# Designing a minibinder for a STAS domain-containing protein

The target is a STAS domain-containing protein from Streptomyces: MAAFPFAPHVLPLPAETPHTVCLALVGDLDHEVGDEVLRQVLHALRGGEDVRDLRLDCQDLGAVDSAGLAVLLQIHRHTSADGTGFHLDHVGPRLERLLRITGTYEYLTTPQQAAPSAGPTGAAGAAEEDSGTLDSGA

The starting design is a 68-residue minibinder: SLRRLLRRLLRFIEVLEEFGLFSSRQIERLKQLAEELIERAEENGEGEEDEEEIEETFLEKIEEVRSQ

Co-folded model of the target and the binder:
């Protein structure tokens, strides 16, 4: 009886930085598995010590429906409440389109927003977010 | 089975409301849109095989509501 009735949809990945939980989202994220994915991600966050960042790797992510998007929003709400950074890595074209048409792209891809509607109205400026710091220019 | 899709869309709209991404007026419009879309689909004889297209249409209409 070698069945996978609860095959993992969330797999741990090696973290390159300390205090970071890195998880791969695997396969479709939809109404059939969304609650389980949410539980698995939150469980992994609780299992980490002094977690400051969550990175969700979307390289192997399949189709995402509205329930799946709701899961991503709920994960981000959880990390925001805890002061934990939230990151989506390797966002594919299908997920990006969903995020953009629903107006959730900036919320889900902008690090550590204070509130969902707190973004500056009309902040369509060319603000540069370069982190290129010269630490050995001398 | 389109009833299940309607419940999923309404639940998704509730999530959008909880996150404050949309005004109360926009939330009301999204709920009306979801109900109208499902009712029209049922009138046209659409079923479970059409759910992905129906949901896609709803998601595209979100963009329209956002611009109001």

The target site is mostly helical. Nonpolar L69, A70, L73, L98 and I101 are accompanied by polar H31, S66, T102 and Y107, acidic D65, and basic R77 and R97. The binder meets this surface with its first and third helices.

Every structure and outcome here comes from computational prediction, and none from experiment. Each trial modifies the working design, the best so far, and is compared with it. Substituted residues always belong to the binder.

## Trial 1: F12->T/E55->Q

Problem: F12, in helix 1, rests against target S66 and L69. E55, in helix 3, hydrogen-bonds to target S66 and its backbone, near the like charge of target D65. What happens without the ring and the charge?

Solution: Computed binding goes down sharply. The variant cannot be placed reliably on the target, so its contacts are unknown, and neither substitution can be singled out.

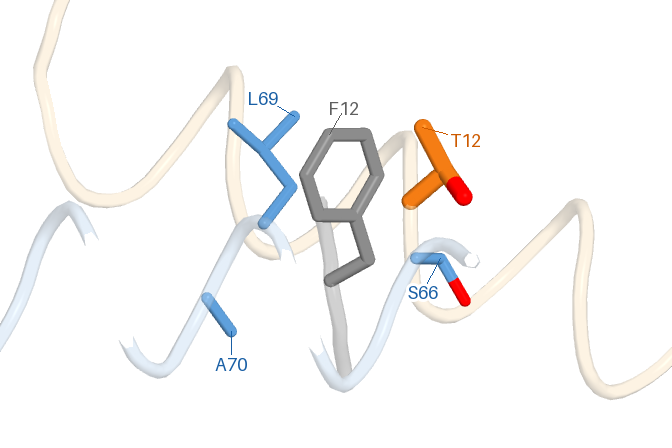
F12->T is shown by target S66, L69 and A70, with the old side chain gray, the new one orange and target residues blue. Dashes in these pictures mark polar contacts in a single prediction; the text goes by what most predictions agree on, which may be fewer bonds.

## Trial 2: R8->E/E60->Q

Problem: R8, in helix 1, lies against target H31 and hydrogen-bonds to it. E60, in helix 3, forms a salt bridge with target R97. What follows from reversing one charge and neutralizing the other?

Solution: The variant scores far below the working design. E8 still touches target H31 but lacks the hydrogen bond and sits near acidic D65, while Q60 only grazes target R97. Both changes plausibly worsen the electrostatic match.

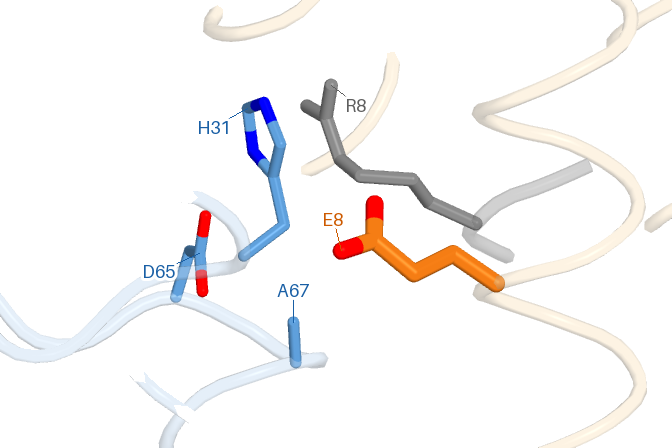
R8->E is shown with target H31, D65 and A67.

## Trial 3: R8->P

Problem: What if proline replaces R8, the hydrogen-bonding partner of target H31?

Solution: This variant is predicted to bind much more weakly. P8 makes no lasting contact with the target. Proline also lacks a backbone amide hydrogen, so it may disturb helix 1.

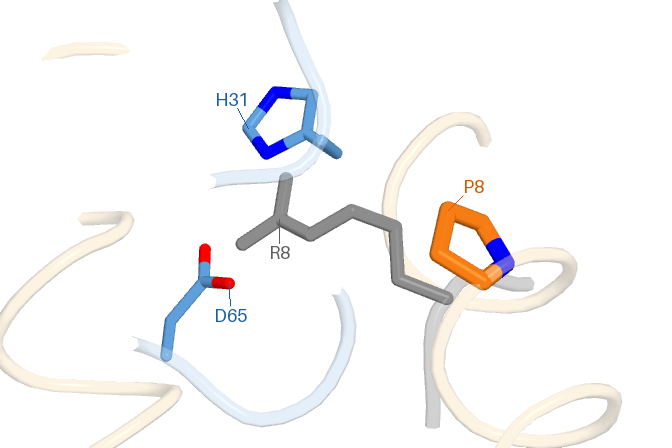
R8->P appears beside target H31 and D65.

## Trial 4: G20->L

Problem: G20 sits in a loop and has no consistent target contact. What does a leucine do there?

Solution: Computed binding is essentially unchanged, and the starting design stays. Binder E18 now leans on target R77, but L20 itself finds no partner, which probably explains the indifference.

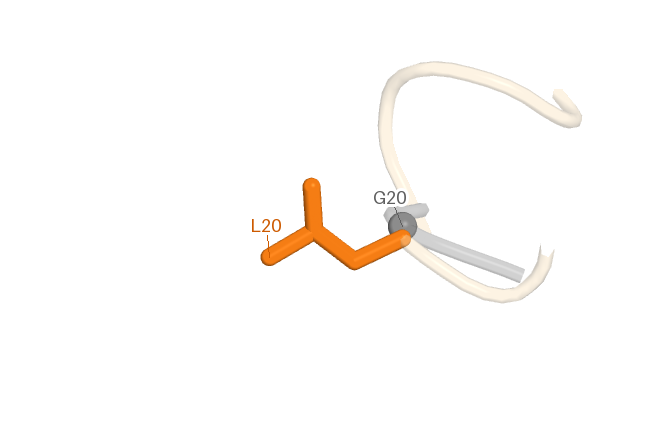
G20->L is shown with no target residue near enough to draw.

## Trial 5: E55->D/L59->Y

Problem: E55 hydrogen-bonds to target S66, and L59, a turn along helix 3, touches target L98. How does a shorter acid fare alongside a large aromatic?

Solution: Computed binding goes down steeply. Y59 hydrogen-bonds to the backbone of target V64 and S66 and touches target D65, S66, L98 and I101. D55 keeps a hydrogen bond to target S66 but loses the one to its backbone. The added contacts do not explain the drop, though tyrosine may crowd this spot.

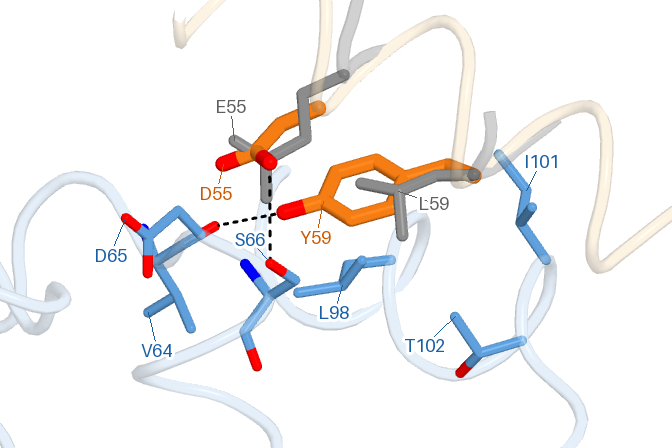
L59->Y and E55->D are shown among target V64, D65, S66, L98, I101 and T102.

## Trial 6: V15->T/K61->A

Problem: V15, in helix 1, sits against target A70 and L73, while K61, in helix 3, has no regular target partner. What comes of adding a hydroxyl and trimming the lysine?

Solution: The variant scores above the working design, and both substitutions are carried forward. T15 keeps valine's contacts, A61 stays out of the interface, and binder R66 gains a hydrogen bond to the backbone of target R100. That bond may help, but the credit cannot go to either substitution alone.

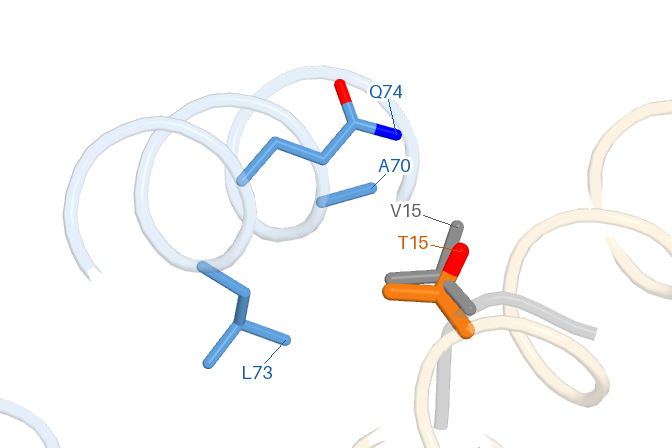
V15->T is shown facing target A70, L73 and Q74.

## Trial 7: F19->D

Problem: F19, in helix 1, lies against target L73, R77 and Y107. What happens when a small acid replaces this ring?

Solution: Computed binding goes up, and D19 joins the working design. It forms a salt bridge with target R77 and still touches Y107. Binder F12 now reaches target A70, and binder L21 reaches target Y107. Pairing with the arginine's charge seems to be worth more than covering it with a ring.

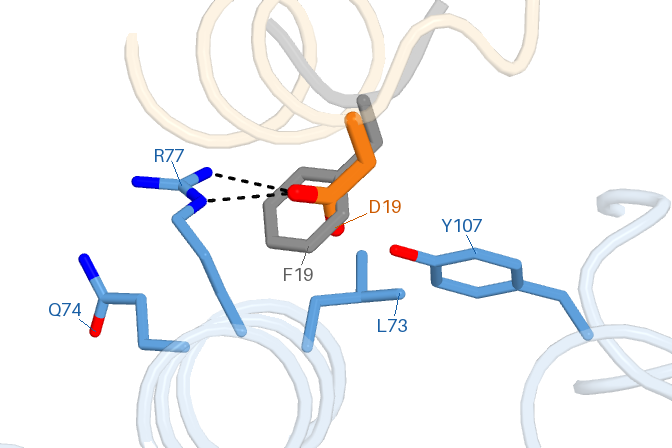
F19->D appears with target L73, Q74, R77 and Y107.

## Trial 8: L9->M

Problem: L9, in helix 1, only brushes target S66. Does an unbranched methionine make a difference?

Solution: The variant is predicted to bind more weakly. M9 has no persistent target contact, and so small a change in contacts explains little. Leucine may be better at supporting the binder's own fold.

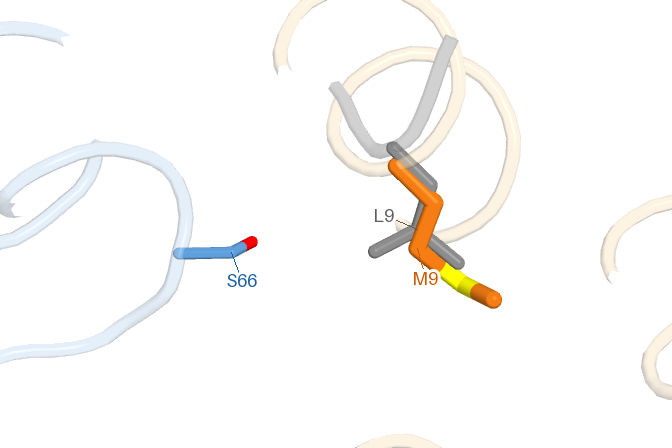
L9->M is shown near target S66.

## Trial 9: E55->K/E60->L

Problem: E55 hydrogen-bonds to target S66 beside acidic D65, and E60 pairs with target R97. What do a lysine and a leucine bring in their places?

Solution: The pair scores far below the working design. K55 forms a salt bridge with target D65 but gives up the hydrogen bonds to S66, and L60 merely skims target R97 and I101. The backbone of target I101 loses its bond to binder E63 and gains one to binder R66. The new interactions apparently cannot repay the losses.

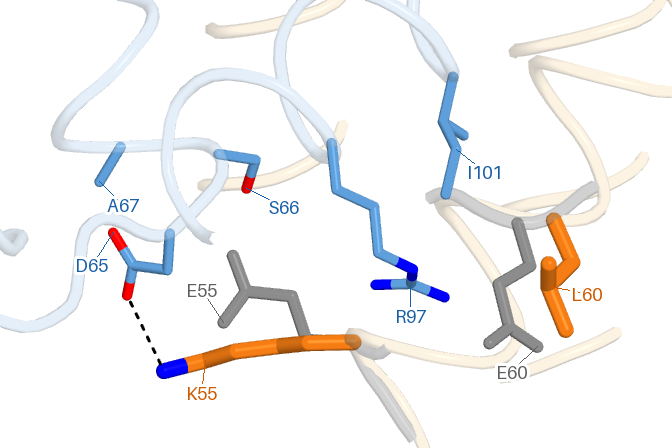
E55->K/E60->L is shown with target D65, S66, A67, R97 and I101.

## Trial 10: F12->L/E63->L

Problem: F12 covers target S66, L69 and A70. E63, in helix 3, touches target I101, and their backbones share a hydrogen bond. What if both binder residues become leucine?

Solution: Computed binding goes down. L12 keeps the same partners, while binder R11 gains a hydrogen bond to target Q74 and binder L16 meets target L73. L63 still touches target I101, but the backbone bond is gone, a possible cause of the decline.

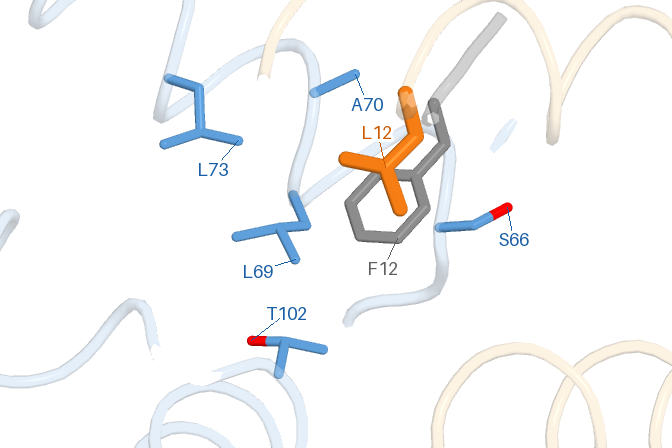
F12->L is shown against target S66, L69, A70, L73 and T102.

## Trial 11: D19->E/I62->V

Problem: D19 pairs with target R77 and touches Y107, while I62, in helix 3, rests on target T102. What results from adding a carbon to one side chain and taking one from the other?

Solution: The variant is predicted to bind far more weakly. E19 touches target L73 and R77 but loses the salt bridge and the Y107 contact, while V62 still meets target T102. The longer acid may misplace its charge, although the smaller valine could also contribute.

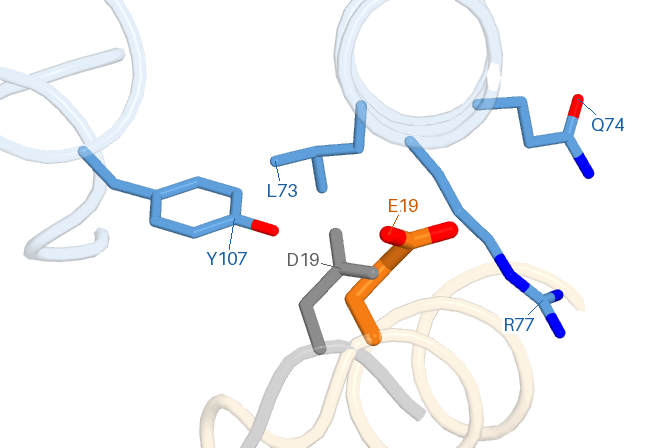
D19->E appears among target L73, Q74, R77 and Y107.

## Trial 12: F12->L

Problem: F12 contacts target S66, L69 and A70. What does leucine do here on its own?

Solution: It scores about level with the working design, which keeps F12. L12 holds the same contacts, binder R11 touches target A70 and hydrogen-bonds to Q74, and binder D19 hydrogen-bonds to target Y107. A sizeable nonpolar side chain seems sufficient, which points to E63->L, alone or in combination, as the liability in trial 10.

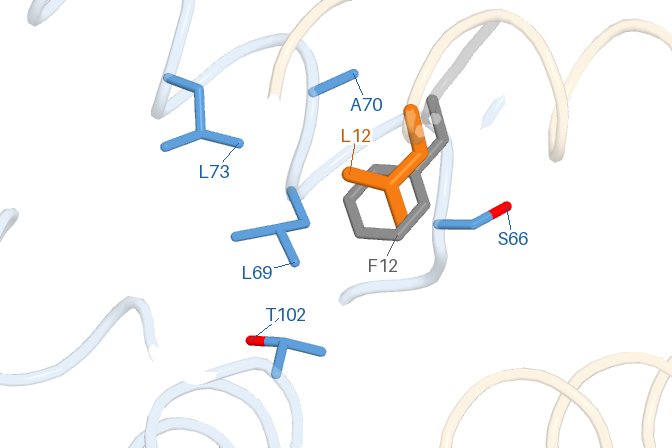
F12->L is drawn with target S66, L69, A70, L73 and T102.

## Trial 13: E55->K/E60->P

Problem: E55 hydrogen-bonds to target S66, and E60 bridges to target R97. How does lysine at 55 fare with proline at 60?

Solution: Computed binding goes down a long way, and no trustworthy bound arrangement emerges. Both acids are gone and proline may distort helix 3, but there are no contacts to test either explanation against.

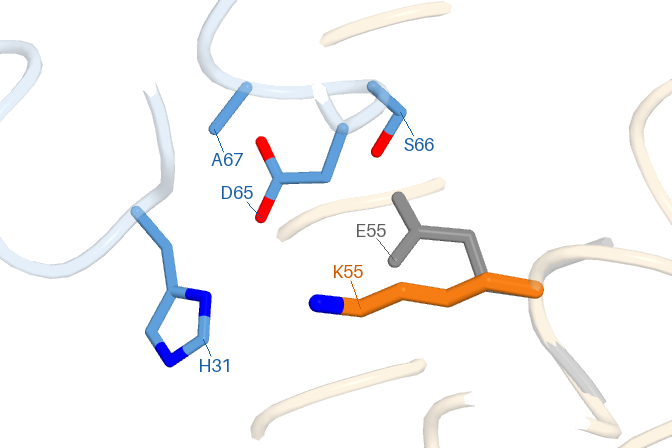
E55->K, laid onto the earlier design's pose, is shown with target H31, D65, S66 and A67.

## Trial 14: L9->R

Problem: L9 makes only glancing contact with target S66. What does a long, charged arginine do here?

Solution: The variant scores far below the working design. R9 hardly reaches target S66, and the losses appear elsewhere: binder T15 leaves target A70, binder E60 loses its salt bridge to target R97, and binder E63 loses its backbone bond to target I101. Changes across both helices suggest that L9 helps position them.

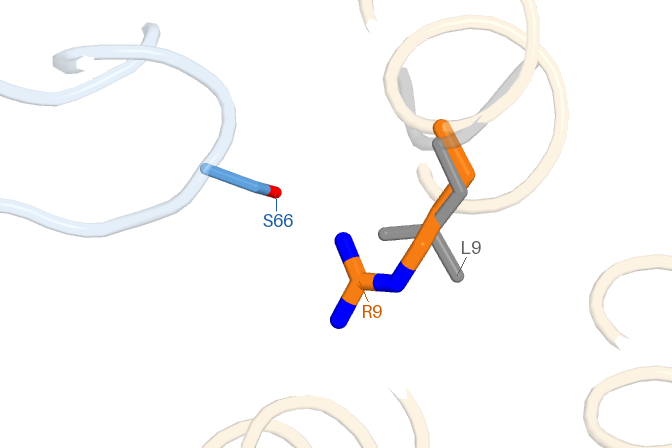
L9->R is shown beside target S66.

## Trial 15: T15->I/E55->D

Problem: T15 touches target A70 and L73, and E55 hydrogen-bonds to target S66 near D65. What comes of a larger nonpolar residue together with a shorter acid?

Solution: The variant is predicted to bind more tightly, and both substitutions are carried forward. I15 adds a contact with target Q74. D55, still near target D65, keeps the hydrogen bonds to S66 and nestles against it. Binder L59 now touches target D65 and S66, and binder D19 hydrogen-bonds to target Y107, though binder E56 loses its salt bridge with target R97.

A closer fit probably explains the gain, but neither substitution is isolated. Since D55 is accommodated here, Y59 becomes the likelier culprit in trial 5.

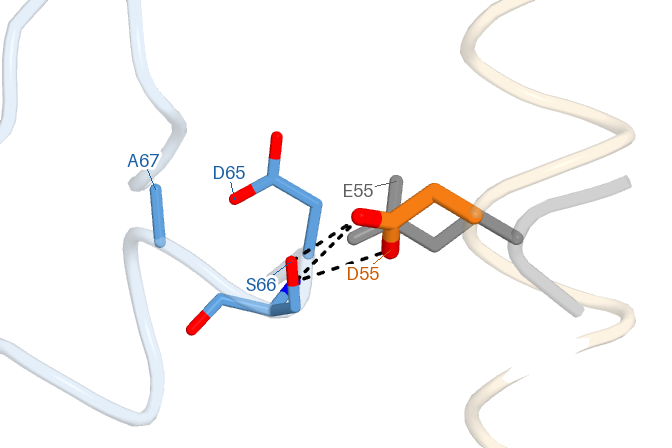
E55->D is shown with target D65, S66 and A67.

## Trial 16: I15->E/D19->V

Problem: I15 lies against target A70, L73 and Q74, while D19 bonds with target R77 and Y107. What if the acidic and nonpolar roles trade places?

Solution: Computed binding stays about the same, and the working design is retained. E15 touches target L73 and Q74 and takes up a salt bridge with R77, as binder E18 loses its own. V19 rests on target R77 and Y107, and binder L21 reaches target T104. The target arginine can apparently be served from more than one position.

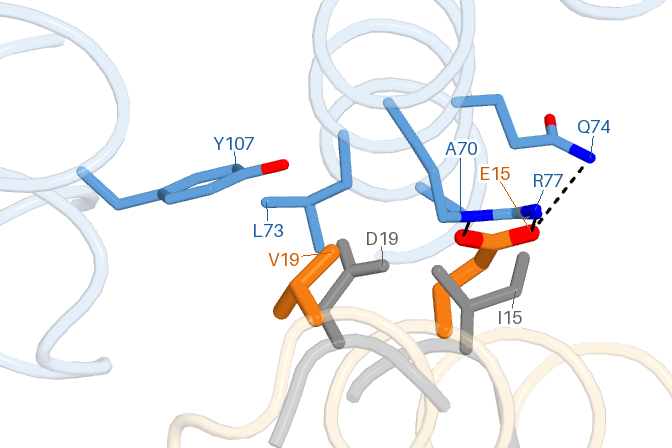
I15->E/D19->V appears with target A70, L73, Q74, R77 and Y107.

## The final design

The best design overall comes from trial 15. It carries V15->I/F19->D/E55->D/K61->A, scores far above the start, and has a confidently predicted interface.

Its sequence is: SLRRLLRRLLRFIEILEEDGLFSSRQIERLKQLAEELIERAEENGEGEEDEEEIDETFLEAIEEVRSQ

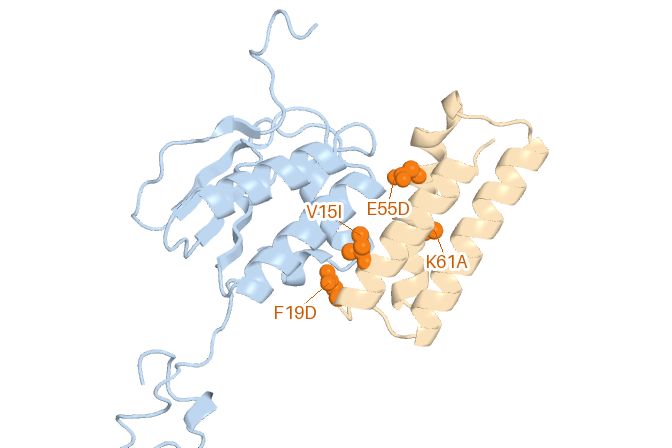
The final complex is shown with the target pale blue, the binder pale orange and the side chains that differ from the start as orange spheres.

## What this target wants from a binder

On binder helix 1, the predictions favor phenylalanine or leucine at 12, over target S66, L69 and A70, and a well-placed acid facing target R77. Aspartate at 19 with isoleucine at 15 provides that acid along with nonpolar cover for target L73, and glutamate at 15 with valine at 19 does about as well. They also favor keeping binder R8 beside target H31, and binder L9 despite its scant contact.

On helix 3, they favor an acid at 55 that hydrogen-bonds to target S66, even with target D65 nearby. The best design also keeps binder L59 on target L98, binder E60 paired with target R97, binder I62 on target T102, and binder E63 and R66 bonded to the target backbone at I101 and R100, respectively.

The predictions disfavor proline in either contact helix and methionine or arginine at binder position 9. With less certainty, because these come only from paired substitutions, they also disfavor an acid at 8, threonine at 12, glutamate at 19, lysine at 55, tyrosine at 59, losing the acid at 60, and leucine at 63.